Substitutions in an antibody Fv against a DUF4242 domain-containing protein

The target is a DUF4242 domain-containing protein from Pseudomonadota: MKKIFEIPVYNEEVREIVRAGRSHNTLEDSWADMHLIEIRAHTAGEAMEICRRKHPEKMGFVLGDAAESVA

The starting Fv, numbered sequentially along each chain: VH: QVQLQQSGPRLVRPSQTLSLTCAISGDSIKSRVAAWSWIRQSPSRGLEWLGRTLYFRRWIDDYAVSVKSRITVNPDTSRNQFTLQLNSVTPEDTALYYCARMNVVPSSSSRGEYYWGQGTLVTVSS VL: QSALTQPASVSGSPGQSITISCTGTSSDVGGGNYVSWYQQHPDKAPKVLLYEVSKRPSGVSSRFSGSKSGNTASLTISGLQAEDQADYHCSSYANGYYLVFGGGTKLTVL

Modelled complex:
């Protein structure tokens, strides 16, 4: 049965641009701050892999560790 | 139960450094979803966010432009507390200072975890 | 930094519904930015009522609801009660991480 994992994510490139008073071309300014992303997966490793595909590090995303939602 | 307990001097002279401490119980300062914040309140300016620190692989700090040149928020992981330092104060810095735990991001597991300290009225006067 | 604009005061009678507005700009309220609402009774610290525009923390009555349209967020209190008499503050992130507050609204229950 799949579980729900929460992964904190922000975008360092967006953060740098927003702090310089500009906006990123494609990503919202809110990516300058941390988001908890919910991923349904069987394991924490699977959740991280799914999250990385949606939020690639080469595009400036910084991911924290997956934690299983307890509620 | 998360509680924030404030301490520090209530009278500070102009040009000195205002220093306040916020002790955390019931949560870790390295909480993955919390921003450890300082807010002040005065009759003339209402609520004013001063800045925050949070832990995400490293300590990430953000400060209000109005105080950015004078403010530091320092985490102390060994004591599970964080401090406000505001340099070169003037009477305009007289206010009721709050520390707060605020959600940085949405999360189903973080519902209702906004907590404020009891407040410290700081007077800046000769 | 731009402050968010709230009416200085509003009033209502028990049982009525009232709405408090919070107007900002496209850089804060009008963007995809988070809006929160706080209730503050005299001599007490603010207490969060709503976060992310309309979400209620556990323990907050469903009488409190929120919405946003354009650059204006709204807090609605239905079934007004005497204990709702307090100051109400809004906040929004600006430019993704900088937090700004409204000037506050004093609600009087008549």
């Amino acid at each position: 049965m799949k579980k729900i994992f929460e992964i904190p994510v922000y975008n360092e490139e967006v953060r740098e641009i927003v702090r310089a008073g500009r906006s990123h071309n494609t990503l919202e300014d809110s990516w300058a701050d941390m988001h908890l992303i919910e991923i349904r997966a069987h394991t924490a490793g699977e959740a991280m892999e799914i999250c990385r595909r949606k939020h690639p590090e080469k595009m400036g995303f910084v991911l924290g560790d997956a934690a299983e939602s307890v509620a | 139960q998360v509680q924030l307990q404030q301490s520090g001097p209530r009278l500070v002279r102009p040009s000195q450094t205002l220093s306040l401490t916020c002790a955390i119980s019931g949560d870790s300062i390295k909480s993955r979803v919390a921003a450890w914040s300082w807010i002040r309140q005065s009759p003339s300016r209402g609520l004013e966010w001063l800045g925050r620190t949070l832990y995400f692989r490293r300590w990430i700090d953000d400060y209000a432009v109005s105080v950015k040149s004078r403010i530091t928020v320092n985490p102390d992981t060994s004591r599970n507390q964080f401090t406000l330092q505001l340099n070169s104060v003037t009477p305009e810095d007289t206010a009721l200072y709050y520390c707060a735990r605020m959600n940085v991001v949405p999360s189903s597991s973080s519902r209702g975890e906004y907590y404020w300290g009891q407040g410290t009225l700081v007077t800046v006067s000769s | 930094q731009s402050a968010l604009t709230q009416p200085a005061s509003v009033s209502g009678s028990p049982g009525q519904s009232i709405t408090i507005s919070c107007t900002g700009t496209s850089s804060d309220v009008g963007g995809g930015n988070y809006v929160s609402w706080y209730q503050q009774h005299p001599d007490k610290a603010p207490k969060v009522l709503l976060y992310e525009v309309s979400k209620r923390p556990s323990g907050v009555s469903s009488r409190f609801s929120g919405s946003k349209s354009g650059n204006t967020a709204s807090l609605t209190i239905s079934g007004l009660q005497a204990e709702d008499q307090a100051d109400y503050h809004c906040s929004s992130y600006a430019n993704g991480y900088y937090l700004v507050f409204g000037g506050g609204t004093k609600l009087t229950v008549l």

Every structure and binding effect described here is predicted by computation, not measured.

1. Is predicted binding better after heavy-chain S108L/light-chain Y97S, or not? It is worse. In the starting design, heavy-chain Ser108 hydrogen-bonds to target Glu38, and light-chain Tyr97 rests against target Val18, Arg19 and Asp33. Leucine has no hydroxyl for that bond, and serine is too small to stand in for a ring. The variant cannot be placed reliably on the target, and either loss could be responsible. The starting design remains our reference for comparison.

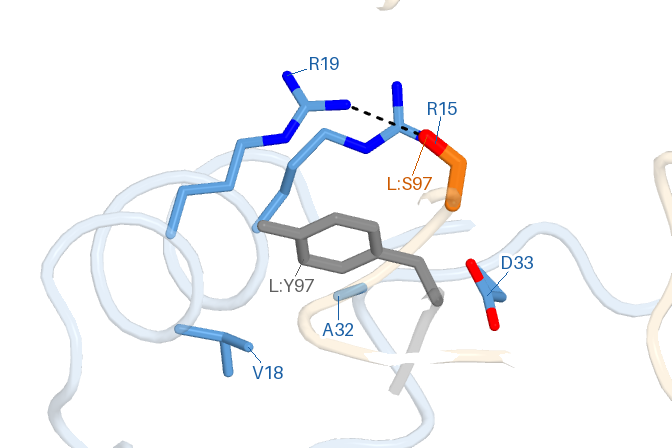
Light-chain Y97S near target Arg15, Val18, Arg19, Ala32 and Asp33, with the old side chain gray, the new one orange and target residues blue. The close-ups each come from a single predicted structure, whose polar contacts are dashed; a bond that most other predictions lack is treated as absent in the text.

2. Would light-chain Y93K make this Fv worse at binding the target, or better? Better, the prediction says. Tyr93, in CDR-L3, only grazes target Asp33, whereas lysine forms a salt bridge with it. A flexible, positively charged side chain appears to suit this carboxylate better than a neutral ring does. Y93K is carried into the new reference.

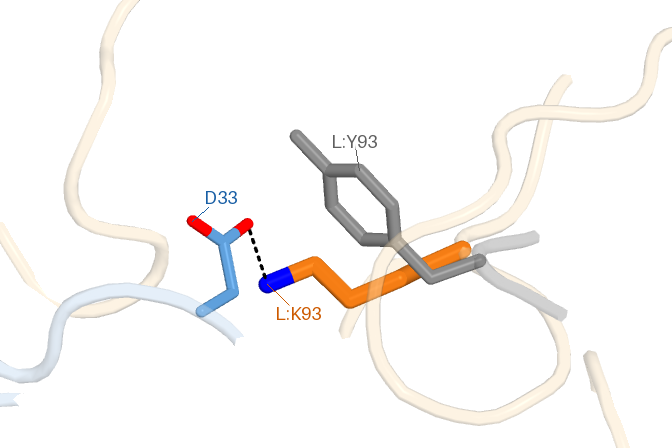
Light-chain Y93K beside target Asp33.

3. Suppose we introduce light-chain Y97R: what happens to binding? It is predicted to fall sharply. Tyr97 lies against target Val18, Arg19, Ala32 and Asp33, but with arginine no dependable bound structure emerges. Although Asp33 might seem to invite another positive charge, losing the ring and placing a cation beside Arg19 probably cost more. The reference stands.

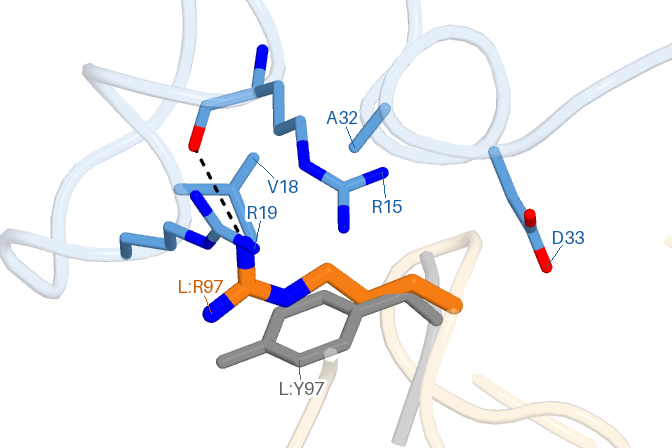
Light-chain Y97R among target Arg15, Val18, Arg19, Ala32 and Asp33.

4. Would light-chain N95I be a setback? Yes, modelled binding worsens. Asn95 only brushes target Val18 and Asp29, and isoleucine settles against both, while the backbone of light-chain Gly96 gains hydrogen bonds to target Arg19 and Asp33. However, heavy-chain Arg52 loses its salt bridge to Asp33, and the backbone of heavy-chain Asp61 loses its bond to target Arg15. The closer local fit seems to come at the expense of more valuable polar contacts, and Asn95 stays.

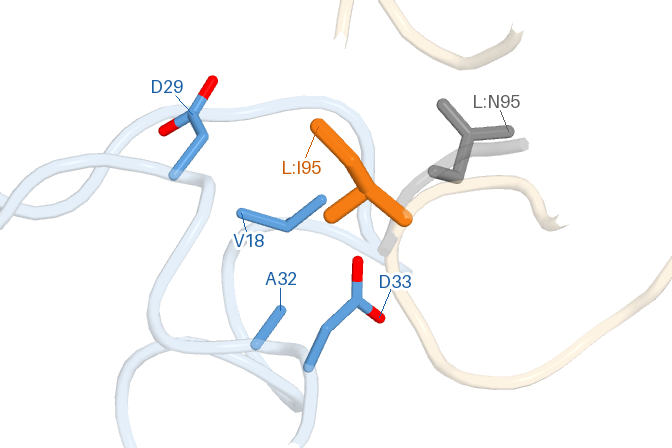
Light-chain N95I near target Val18, Asp29, Ala32 and Asp33, with the old binder laid onto the new pose.

5. A quick question: does heavy-chain R52Y/L54F improve binding? No, it is expected to be far worse. In the reference's CDR-H2, Arg52 pairs with target Asp33 despite lying near the like charge of target Arg15, and Leu54 skims target Met34. With aromatic rings at both positions, the Fv finds no convincing placement. Lost charge or added bulk could explain this, and the step cannot separate them. Neither substitution is kept.

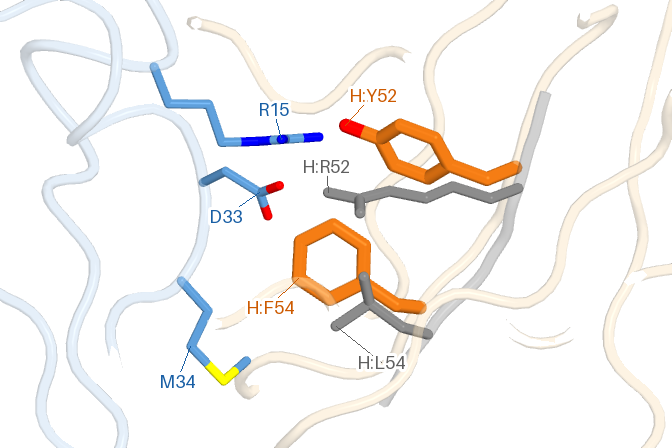
Heavy-chain R52Y/L54F near target Arg15, Asp33 and Met34, with the variant laid onto the earlier design's pose.

6. Is binding better after heavy-chain R57L/light-chain K93V, or not? It is computed to be worse. Heavy-chain Arg57 hydrogen-bonds to the backbone of target Leu63, while leucine makes only glancing contact with target Val62, Leu63 and Gly64. Light-chain Val93 gives up the salt bridge to target Asp33 and finds no lasting partner. Each substitution removes a polar interaction, so both may contribute. The reference is unchanged.

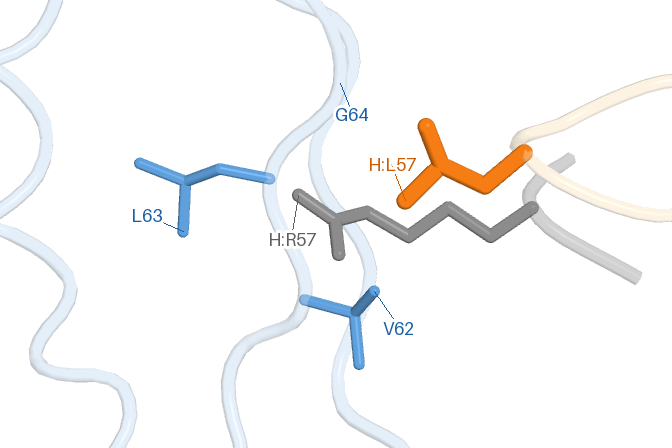
Heavy-chain R57L beside target Val62, Leu63 and Gly64.

7. Hypothetically, would heavy-chain R32T/light-chain G96E make binding worse or better? Much worse, by prediction. Heavy-chain Arg32 leans on target Pro8 and Ala67 and hydrogen-bonds to the backbone of target Asp65. Light-chain Gly96 sits at the edge of target Asp29, Ser30 and Asp33. The variant yields no trustworthy complex, so we can only infer that threonine lacks the reach, that glutamate is repelled by the aspartates, or both. The pair is dropped.

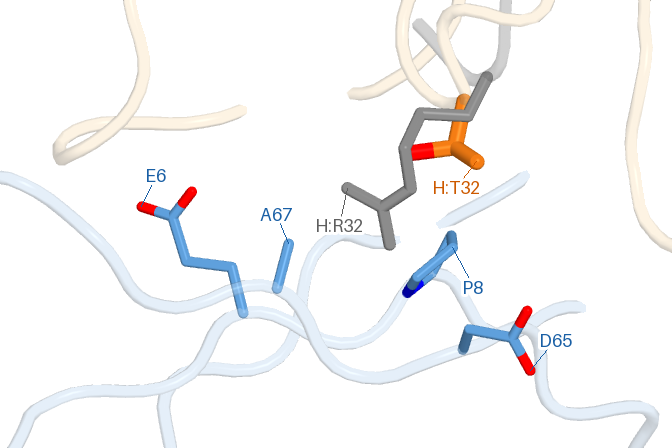
Heavy-chain R32T near target Glu6, Pro8, Asp65 and Ala67.

8. If we introduce heavy-chain F56S/S108I, what happens? Predicted binding decreases. Phe56 nestles among target Pro8, Tyr10, Met34, Val62, Leu63 and Gly64, and serine retains only Met34. At position 108, a faint contact with target Leu36 gives way to isoleucine lying against target Glu38. Heavy-chain Arg57 gains packing with target Leu63, and heavy-chain Arg58 a hydrogen bond to target Tyr10. Uncovering the largely hydrophobic patch plausibly outweighs these gains, though F56S is not tested alone. We keep the reference.

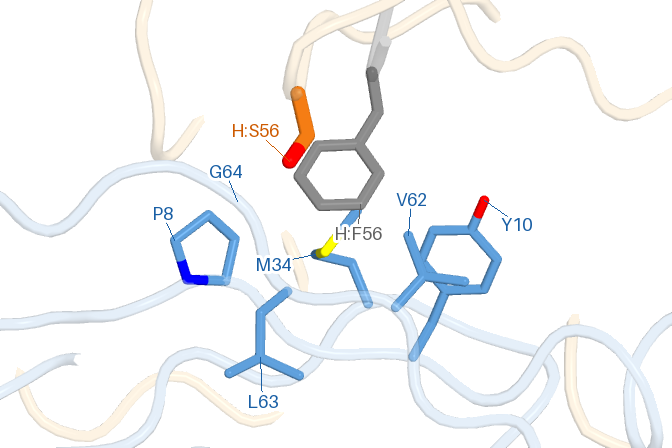
Heavy-chain F56S among target Pro8, Tyr10, Met34, Val62, Leu63 and Gly64.

9. Would heavy-chain V105I be a move backward? No, in predicted binding it is more like standing still. Val105, in CDR-H3, sits against target Met34 and Leu36. Isoleucine touches these and target His35 only lightly, while heavy-chain Arg57 picks up contact with target Val62. The extra carbon apparently buys no closer fit, and Val105 stays.

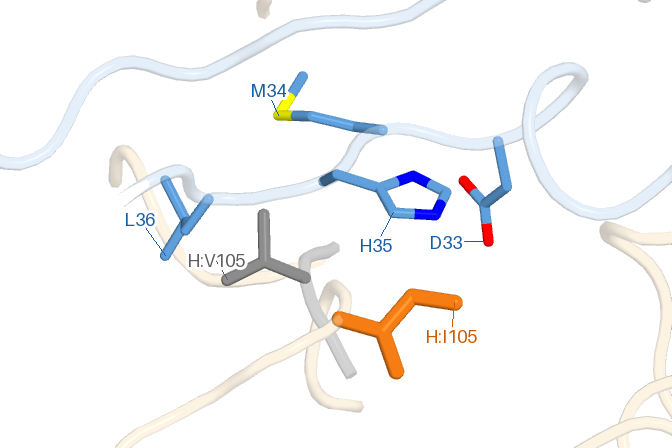
Heavy-chain V105I beside target Asp33, Met34, His35 and Leu36.

10. Does light-chain Y97K make the Fv bind better? No, it is predicted to bind far worse. Where tyrosine covers target Val18, Arg19, Ala32 and Asp33, lysine leaves the binding arrangement uncertain. This echoes arginine in step 3 and suggests that the site prefers a ring to a positive charge, even though lysine helps at light-chain position 93. The substitution is set aside.

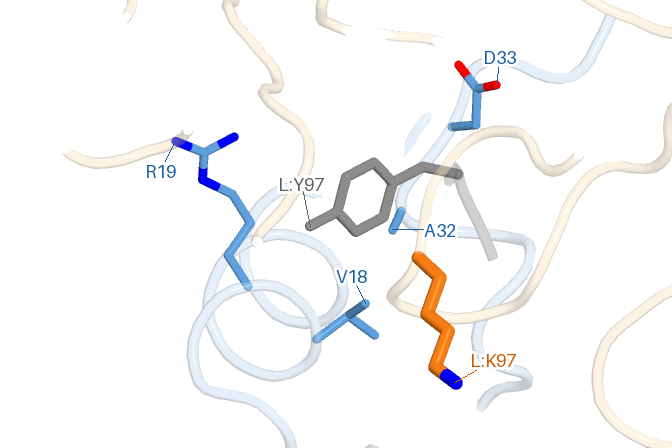
Light-chain Y97K near target Val18, Arg19, Ala32 and Asp33, with the variant laid onto the earlier design's pose.

11. Is binding better after heavy-chain R52W, or not? It is far worse in the computation. Tryptophan would relieve the like-charge encounter with target Arg15, but it cannot reproduce arginine's salt bridge to target Asp33, and no reliable complex results. The charge pairing probably matters more than the repulsion, although the bulky ring may also fit poorly. Arg52 remains.

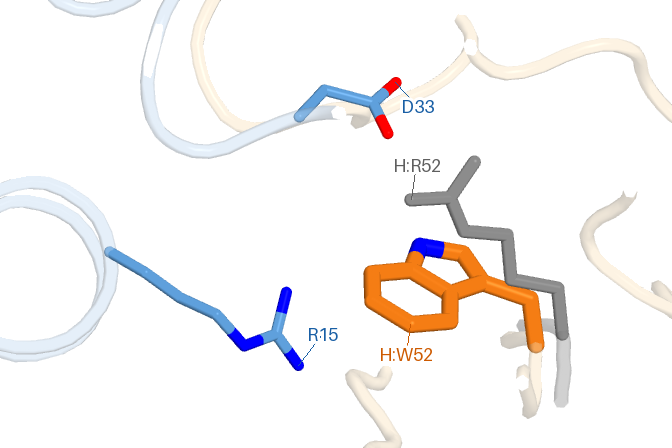
Heavy-chain R52W near target Arg15 and Asp33, with the variant laid onto the earlier design's pose.

12. Would heavy-chain V33L/M102L make this a worse binder or a better one? A better one, as modelled. Val33, in CDR-H1, has no consistent contact with the target, whereas the longer leucine reaches target Pro8 and Leu36. Position 102, in CDR-H3, has none before or after, yet heavy-chain Ser108 in the same loop gains hydrogen bonds to target Glu6 and Ser69. The benefit could come from new hydrophobic contact, a resettled loop, or both. The two substitutions enter the reference together.

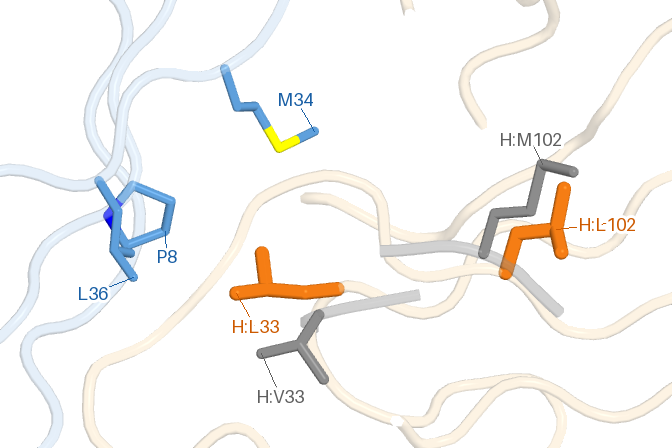
Heavy-chain V33L/M102L with target Pro8, Met34 and Leu36.

13. Say we introduce heavy-chain S107G/light-chain N95D: what happens to binding? It is expected to decrease. Heavy-chain Ser107 lightly touches target Glu6 and Leu36, light-chain Asn95 grazes target Val18, and neither replacement holds a contact. Heavy-chain Ser108 also loses its backbone hydrogen bond to target Glu6 and its bond to target Ser69. Glycine may loosen the loop, or the new aspartate may be unwelcome near the target's acidic residues. Neither is carried forward.

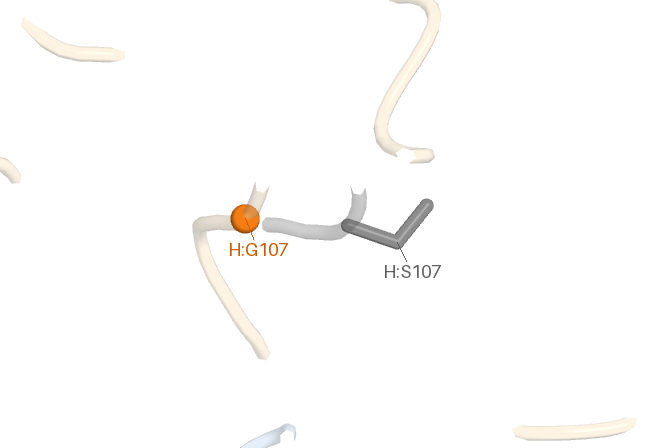
Heavy-chain S107G, with the old binder laid onto the new pose and no target residue close enough to be drawn.

14. Would heavy-chain R58F set the design back? Yes, predicted binding weakens. Arg58 forms a salt bridge with target Glu12 while lying near target Arg15, and phenylalanine merely brushes target Tyr10 and Val62. As at heavy-chain position 52, a charge pair seems worth keeping even with a like charge nearby. The reference holds.

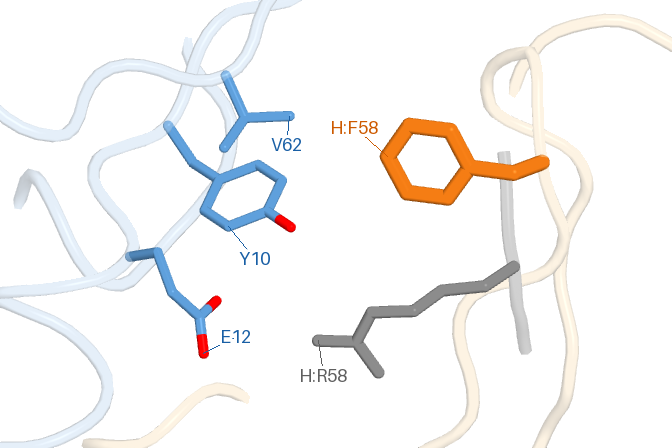
Heavy-chain R58F near target Tyr10, Glu12 and Val62.

15. Briefly, does light-chain K93Y help binding? No, computed binding is worse. Restoring the original tyrosine removes the salt bridge to target Asp33 and supplies no stable contact in its place. The backbone of heavy-chain Asp61 also loses its hydrogen bond to target Arg19. This mirrors step 2 and supports the value of Lys93, which stays.

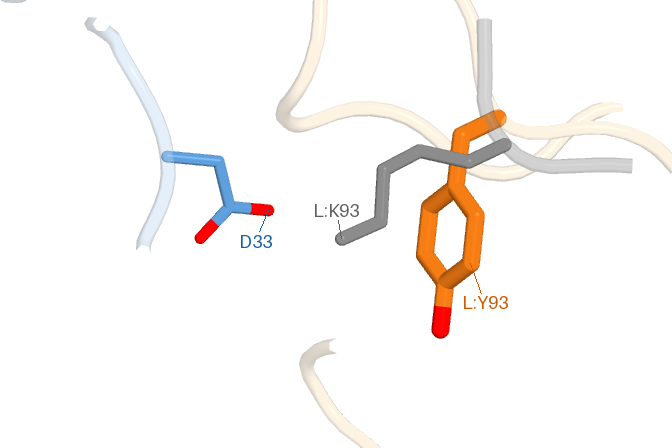
Light-chain K93Y beside target Asp33.

16. Is binding better after heavy-chain R52Y alone, or not? It is predicted to be far worse. Tyrosine forfeits the salt bridge to target Asp33 and scarcely reaches target Arg15. Heavy-chain Arg32 comes away from target Pro8, and heavy-chain Asp61 loses its backbone bonds to target Arg15 and Arg19. New contacts from light-chain Lys93 and Gly96 evidently do not compensate. R52Y thus does harm without the L54F of step 5, suggesting that Arg52 helps position the wider interface. Arginine is retained.

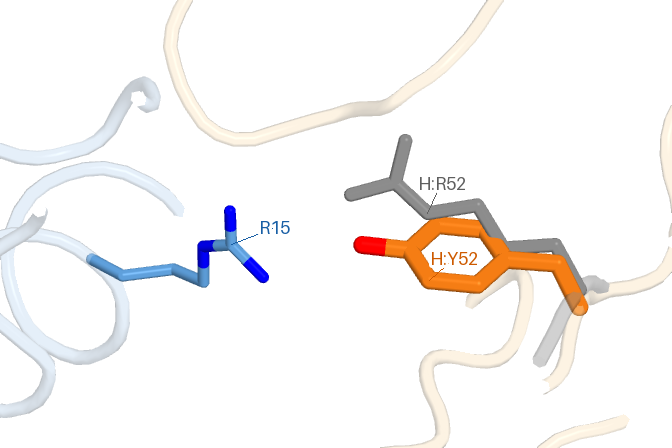
Heavy-chain R52Y near target Arg15, with the old binder laid onto the new pose.

17. Hypothetically, would light-chain Y97F make binding worse or better? Far better, according to the prediction. Tyrosine lies against target Val18, Arg19 and Asp33, while phenylalanine keeps the latter two and trades Val18 for target Arg15 and Ala32. Heavy-chain Ser108 now meets target Val70 and hydrogen-bonds to its backbone, although heavy-chain Asp61 loses its backbone bond to Arg15. Without its hydroxyl, the ring may sit more comfortably along the arginines' hydrocarbon stems, but the contacts do not fully explain so large a gain. Y97F joins the reference.

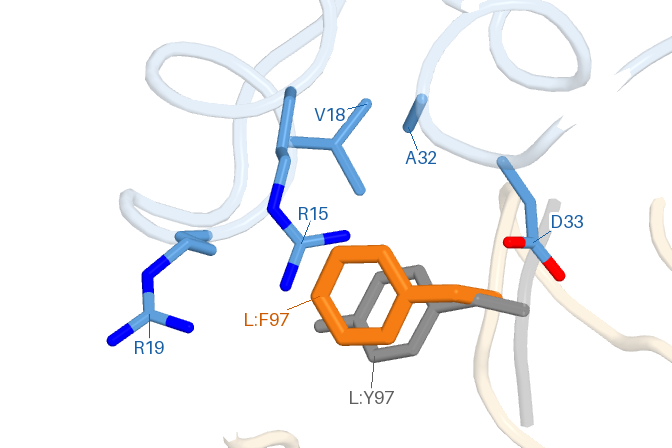
Light-chain Y97F among target Arg15, Val18, Arg19, Ala32 and Asp33.

The best design overall carries heavy-chain V33L/M102L and light-chain Y93K/Y97F. Its interface is modelled with confidence, and it is predicted to bind far better than the starting Fv.

Its sequence is: VH: QVQLQQSGPRLVRPSQTLSLTCAISGDSIKSRLAAWSWIRQSPSRGLEWLGRTLYFRRWIDDYAVSVKSRITVNPDTSRNQFTLQLNSVTPEDTALYYCARLNVVPSSSSRGEYYWGQGTLVTVSS VL: QSALTQPASVSGSPGQSITISCTGTSSDVGGGNYVSWYQQHPDKAPKVLLYEVSKRPSGVSSRFSGSKSGNTASLTISGLQAEDQADYHCSSKANGFYLVFGGGTKLTVL

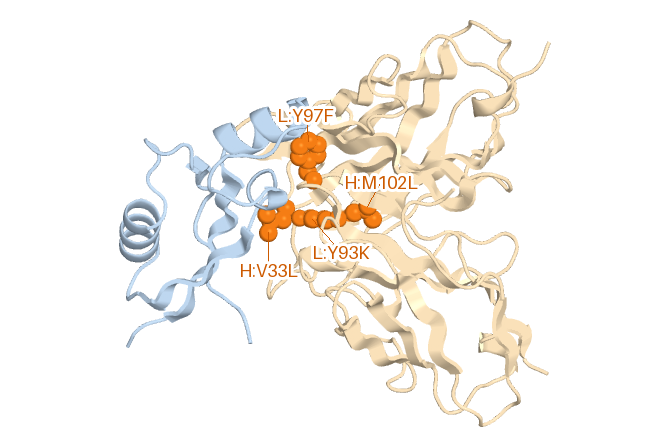
The whole final complex, with the target pale blue, the binder pale orange and the side chains that differ from the start as orange spheres.

What, then, does this target want from a binder? The predictions favor positive partners for its carboxylates: heavy-chain Arg52 and light-chain Lys93 at target Asp33, and heavy-chain Arg58 at target Glu12. At light-chain position 97 they favor an aromatic ring, with phenylalanine well ahead of tyrosine. Heavy-chain Asp62 also pairs with target Arg15 and Arg19, though no step tests it.

Across the patch around target Pro8, Tyr10, Met34 and Leu36, the favored design uses hydrophobic side chains, including heavy-chain Phe56, Leu33 and Val105. Heavy-chain Arg32, Arg57 and Ser108 add hydrogen bonds to the target's backbone. Most of these positions change only in paired substitutions, so their individual worth is less certain.

The predictions argue against aromatic replacements for the salt-bridging residues, against a positive charge at light-chain position 97, and against extra hydrophobic contact that displaces an existing charge pair.